Designing an antibody Fv against an IstB-like ATP-binding domain protein

The target is a bacterial IstB-like ATP-binding protein domain-containing protein: MLDSTVWRQHHKDNSFRRYISEFCIIDEIDLLVEDKELYSVLKAKLTKKELKLFAMDCANVGDDTLKKEFSYDDAALEKAKFKLYKKLKQDKTRLDFKESSRTREG

The starting Fv, numbered sequentially along each chain: VH: QVKLVQSGAEVKKPGASVKVSCKASGYMGLKPKIAWVRQAPGQGLEWIGEINPDNDRTNYAQKFQGRATMTADTSTSTVYMELSSLRSEDTAVYYCARNFYGMRFFHVWGQGTTVTVSS VL: DIQMTQSPSSLSASVGDRVTITCQASQDHAYFFNWYQQKPGKAPKLLIYYETSLRSGVPSRFSGSGSGTDYTFTISSLQPEDIATYYCQQSYFSISTFGGGTKVEIK

Every structure, gain and loss described here is a computational estimate rather than a measurement.

Round 1. Heavy-chain Y27D+M28H is predicted to be severely damaging relative to the parent sequence, meaning the best design so far, and is dropped. In CDR-H1, Y27 lies against target R18, and M28 against R18 and Y19. The variant has no reliable binding pose. Polar replacements may cover this helical patch poorly, though neither swap can be blamed individually.

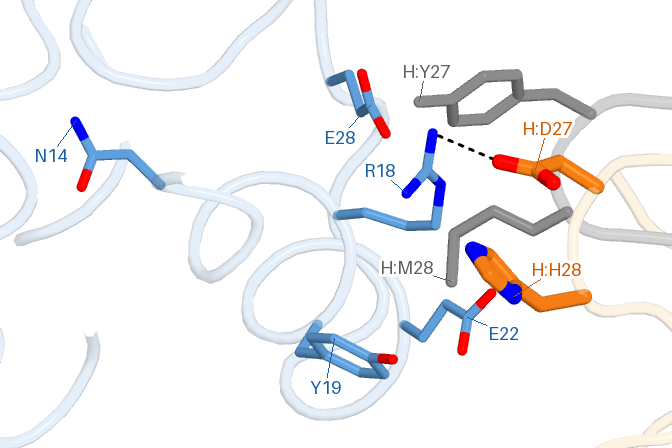
Heavy-chain Y27D+M28H near target R18 and Y19, with old side chains gray, new ones orange and target residues blue. The close-ups each come from a single predicted structure, whose polar contacts are dashed; the text goes by what most predictions agree on, which may be fewer bonds.

Round 2. Light-chain F32G+S91F gives a much poorer predicted binder. F32 in CDR-L1 rests on target F82, while S91 in CDR-L3 only grazes target E78. The variant cannot be placed with confidence. Glycine removes an aromatic contact and phenylalanine may crowd the serine's position, so either could be responsible.

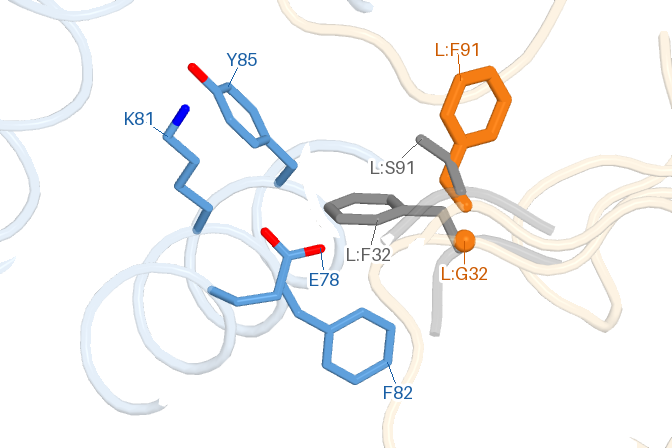
Light-chain F32G+S91F overlaid on the parent pose, near target E78 and F82.

Round 3. Light-chain F32L alone is expected to reduce affinity sharply. The parent's contact with target F82 gives way to an uncertain pose. Since leucine is also hydrophobic, the position probably needs the size or flat face of a ring.

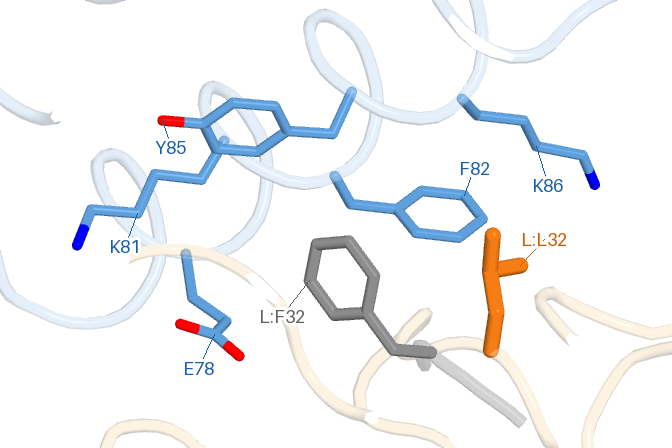
Light-chain F32L overlaid on the parent pose, near target K81, F82 and Y85.

Round 4. Light-chain Y92G+F93L is computed to be strongly unfavorable. In the parent's CDR-L3, Y92 leans on target E78, and F93 covers D74, A75 and E78 while its backbone hydrogen-bonds to E78. No dependable pose remains. Lost packing or a looser loop could explain this, but the pair does not reveal which swap matters.

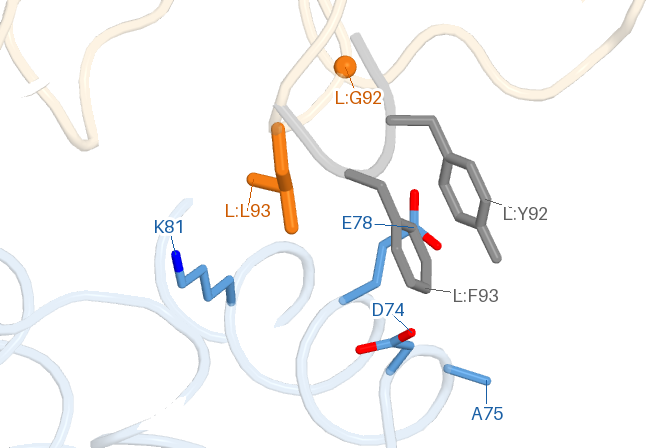
Light-chain Y92G+F93L beside target D74, A75 and E78.

Round 5. Heavy-chain F100W makes a poorer predicted binder. This CDR-H3 phenylalanine touches target Y19 and E22, whereas tryptophan keeps only E22. The larger ring may fit less comfortably against the helix.

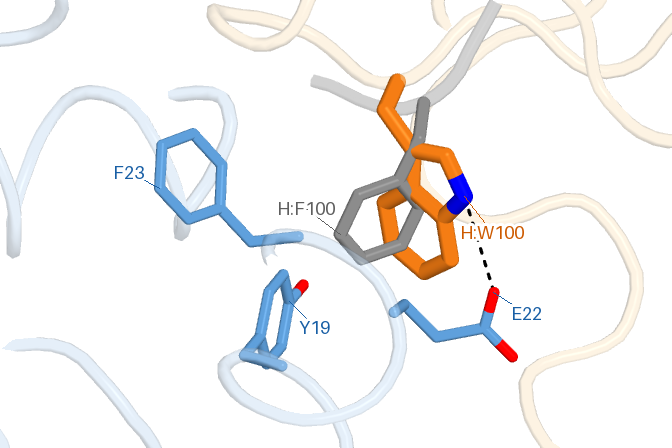
Heavy-chain F100W beside target Y19, E22 and F23.

Round 6. Heavy-chain R104E is predicted to be damaging. The CDR-H3 arginine forms a salt bridge with target E78, despite the like charge of nearby K81. Glutamate instead meets target F82, and the pose shifts. Heavy-chain L30 picks up target R18 and E22, and heavy-chain K31 hydrogen-bonds to the target D57 backbone. However, the heavy chain loses the N52 hydrogen bond to target N60, the R98 salt bridge to E22 and the F100 contact with Y19. Pairing with E78 seems to matter more than avoiding K81.

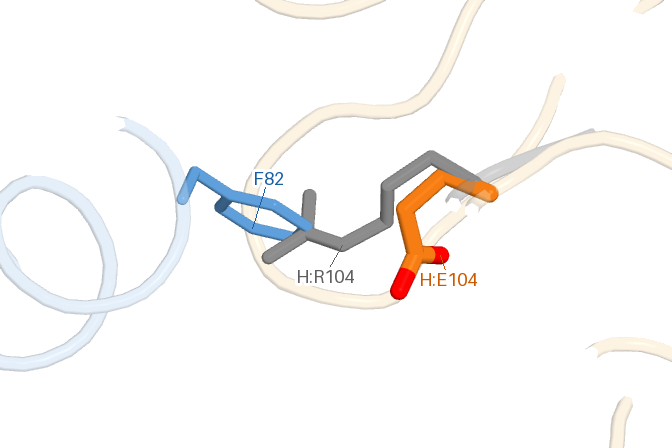
Heavy-chain R104E near target F82, with the old binder overlaid on the new pose.

Round 7. Light-chain A30P+F32W is expected to reduce affinity. Both original residues contact target F82. Proline makes no lasting contact, while tryptophan keeps F82, adds K81 and hydrogen-bonds to E78. Heavy-chain Y101 also leaves target N60. The pose survives with a ring at 32, but the cost could come from either the extra bulk or proline's constraint on the loop.

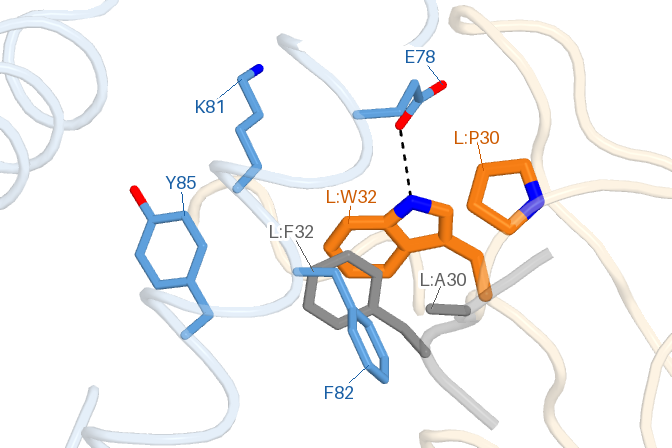
Light-chain A30P+F32W near target E78, K81 and F82.

Round 8. Heavy-chain Y27W + light-chain S91T is computed to be highly unfavorable. In the parent sequence, Y27 sits on target R18 and S91 brushes E78. The variant's placement is too uncertain to read contacts from. Both swaps add bulk, which one or both sites may be unable to accept.

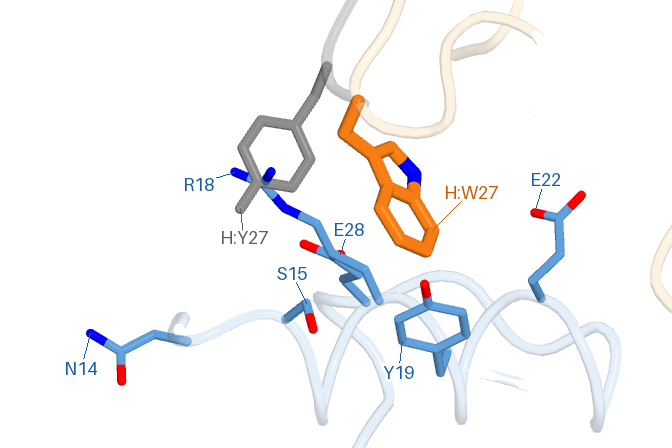
Heavy-chain Y27W near target R18, Y19 and E22.

Round 9. Light-chain F93L is predicted to be advantageous and becomes the parent sequence. Leucine gives up target A75 but keeps the packing on D74 and E78 and the backbone hydrogen bond to E78. Heavy-chain Y101 also gains contact with target D57. A smaller hydrophobic side chain may let the Fv settle better. This points to Y92G, alone or in combination, as the problem in round 4.

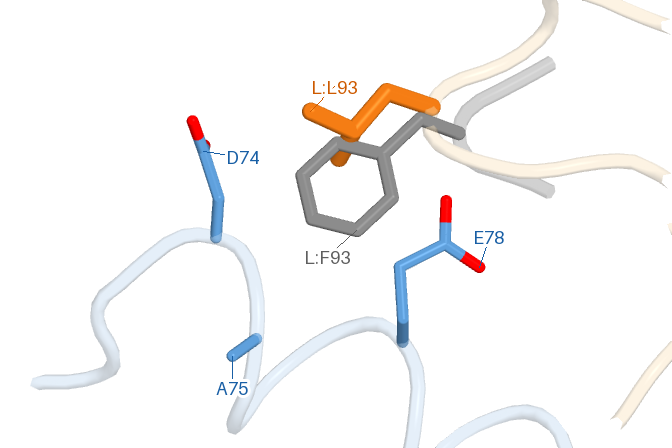
Light-chain F93L beside target D74, A75 and E78.

Round 10. Heavy-chain G102W + light-chain F32M yields a far poorer predicted binder. G102 in CDR-H3 just reaches target Y85, and F32 now lies against K81 and F82. The variant has no trustworthy pose. Tryptophan may not fit where glycine does, and methionine again removes the ring at 32, but the effects cannot be separated.

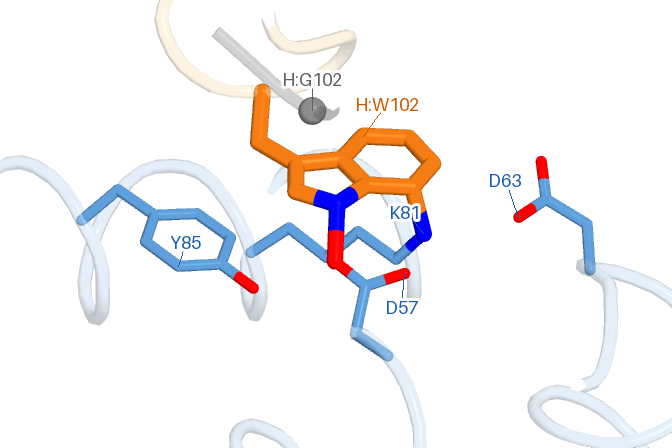
Heavy-chain G102W near target D57, K81 and Y85.

Round 11. Light-chain Y31A is expected to reduce affinity. This CDR-L1 tyrosine spans target K79 and F82, while alanine reaches only F82. The ring probably contributes by lying along the lysine's aliphatic stem.

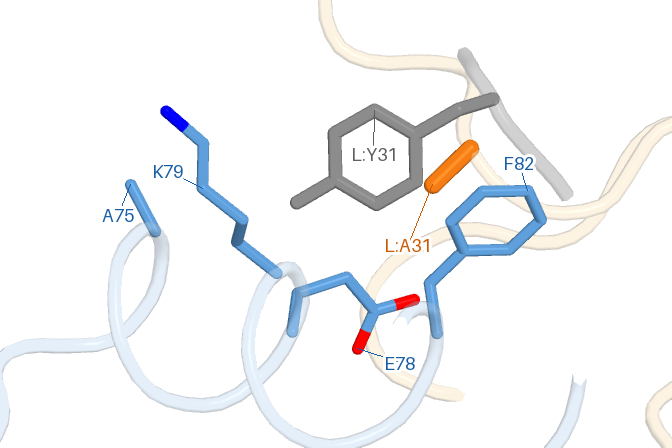
Light-chain Y31A near target K79 and F82.

Round 12. Heavy-chain K31I + light-chain H29I is predicted to be very damaging. K31 in CDR-H1 skims target Y19, C58, A59 and N60, and H29 in CDR-L1 skims A75. The variant has no well-defined pose. Such faint contacts do not explain so large a loss, although branched hydrophobic residues might disturb either loop.

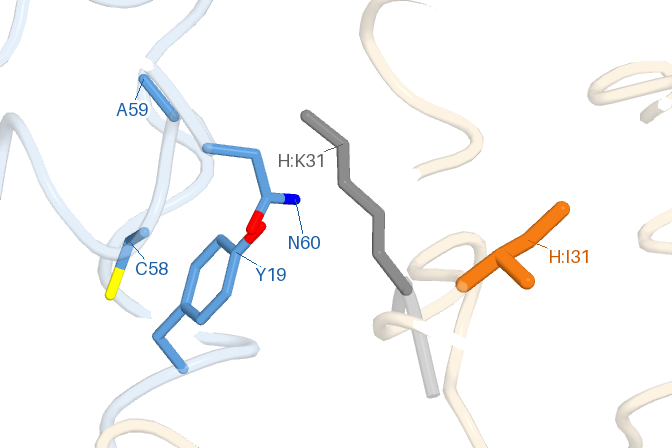
Heavy-chain K31I near target Y19, C58, A59 and N60.

Round 13. Heavy-chain L30P+R98K is computed to be favorable, and both swaps join the parent sequence. Proline keeps leucine's contacts with target R18, Y19 and E22. In CDR-H3, lysine loses arginine's salt bridge to E22 and has no stable target partner, while heavy-chain M103 gains target Y85. Proline may stiffen CDR-H1 in a useful shape, but neither swap is tested alone. The salt bridge appears dispensable in this combination.

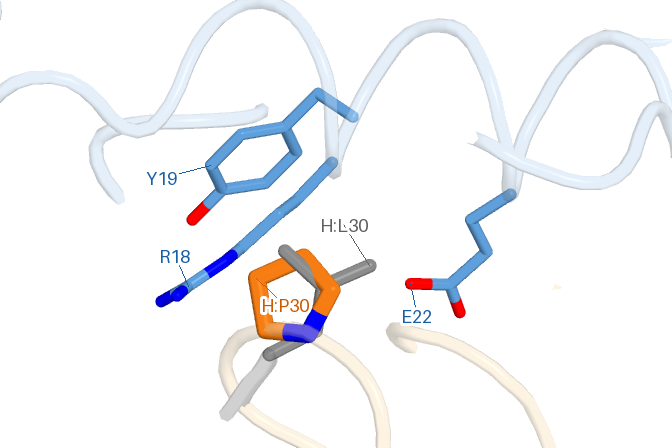
Heavy-chain L30P against target R18, Y19 and E22.

Round 14. Heavy-chain M103Y is a poorer predicted binder than the new parent sequence. The CDR-H3 methionine nestles against target F23 and Y85. Tyrosine instead contacts E22 and K89, hydrogen-bonding to both the side chain and backbone of E22. Heavy-chain Y101 loses its hydrogen bond to the target D57 backbone, and light-chain F32 loses target Y85. The new polar contacts apparently cannot replace a flexible hydrophobic fit between the target's rings.

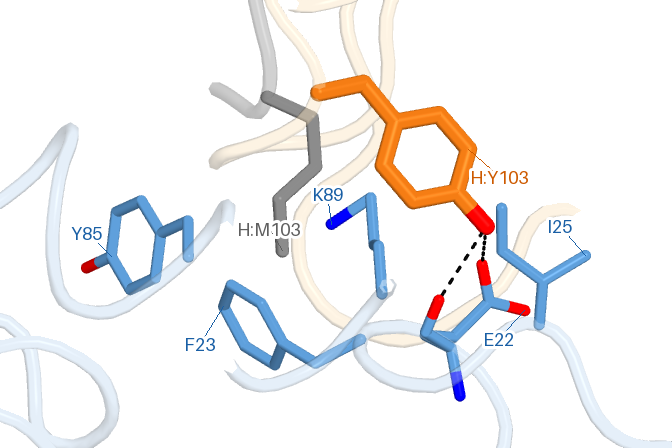
Heavy-chain M103Y among target E22, F23, Y85 and K89.

Round 15. Light-chain Y31A, now on the updated parent sequence, is predicted to be damaging. Here tyrosine covers target E78, K79 and F82 and hydrogen-bonds to the K79 backbone. Alanine scarcely reaches F82, and light-chain F32 loses target E78. As in round 11, a methyl group seems too small to span this stretch of helix.

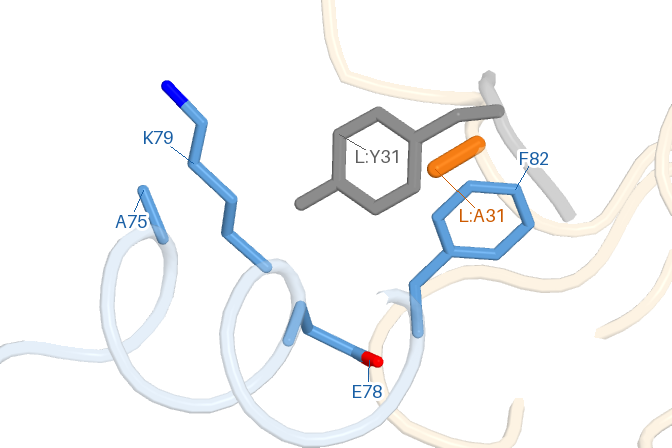
Light-chain Y31A near target E78, K79 and F82.

The best design overall carries light-chain F93L and heavy-chain L30P+R98K. It is a far better predicted binder than the start, with a moderately confident interface: VH: QVKLVQSGAEVKKPGASVKVSCKASGYMGPKPKIAWVRQAPGQGLEWIGEINPDNDRTNYAQKFQGRATMTADTSTSTVYMELSSLRSEDTAVYYCAKNFYGMRFFHVWGQGTTVTVSS VL: DIQMTQSPSSLSASVGDRVTITCQASQDHAYFFNWYQQKPGKAPKLLIYYETSLRSGVPSRFSGSGSGTDYTFTISSLQPEDIATYYCQQSYLSISTFGGGTKVEIK

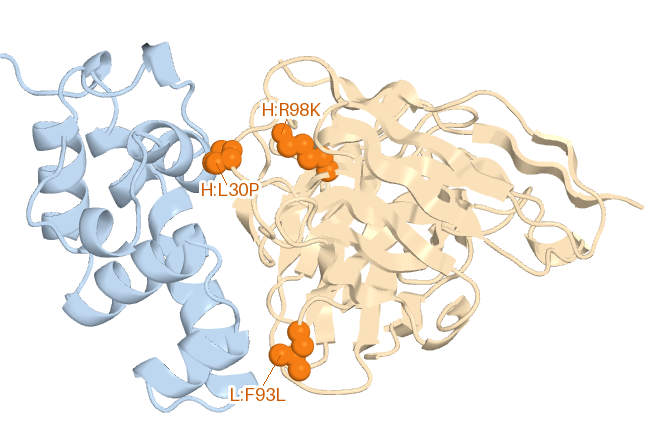
The final complex, with the target pale blue, the binder pale orange and side chains changed from the start as orange spheres.

The predictions favor broad aromatic coverage of the target helix running from D74 to K89. On the light chain, that means tyrosine at 31 over target K79 and F82, phenylalanine at 32 against E78, K81, F82 and Y85, and probably tyrosine at 92 on E78. Leucine suits light-chain 93, preserving the backbone hydrogen bond to E78. Light-chain Y49 and Y50 and heavy-chain F105 cover the K89 end, though they are untested.

On the heavy chain, the predictions favor a positive charge at 104 facing target E78, flexible methionine at 103 against F23 and Y85, and phenylalanine over tryptophan at 100. Heavy-chain Y27 and P30 cover the target R18 patch, with P30 supported only alongside K98. The untested heavy-chain Y101 links target F23 to D57, C58 and N60.

The changes to avoid are removing the rings at light-chain 31 or 32, reversing the charge at heavy-chain 104, and trading hydrophobic fit at heavy-chain 103 for hydrogen bonds. Adding bulk where the binder only grazes the target also looks risky, although that evidence comes entirely from paired swaps.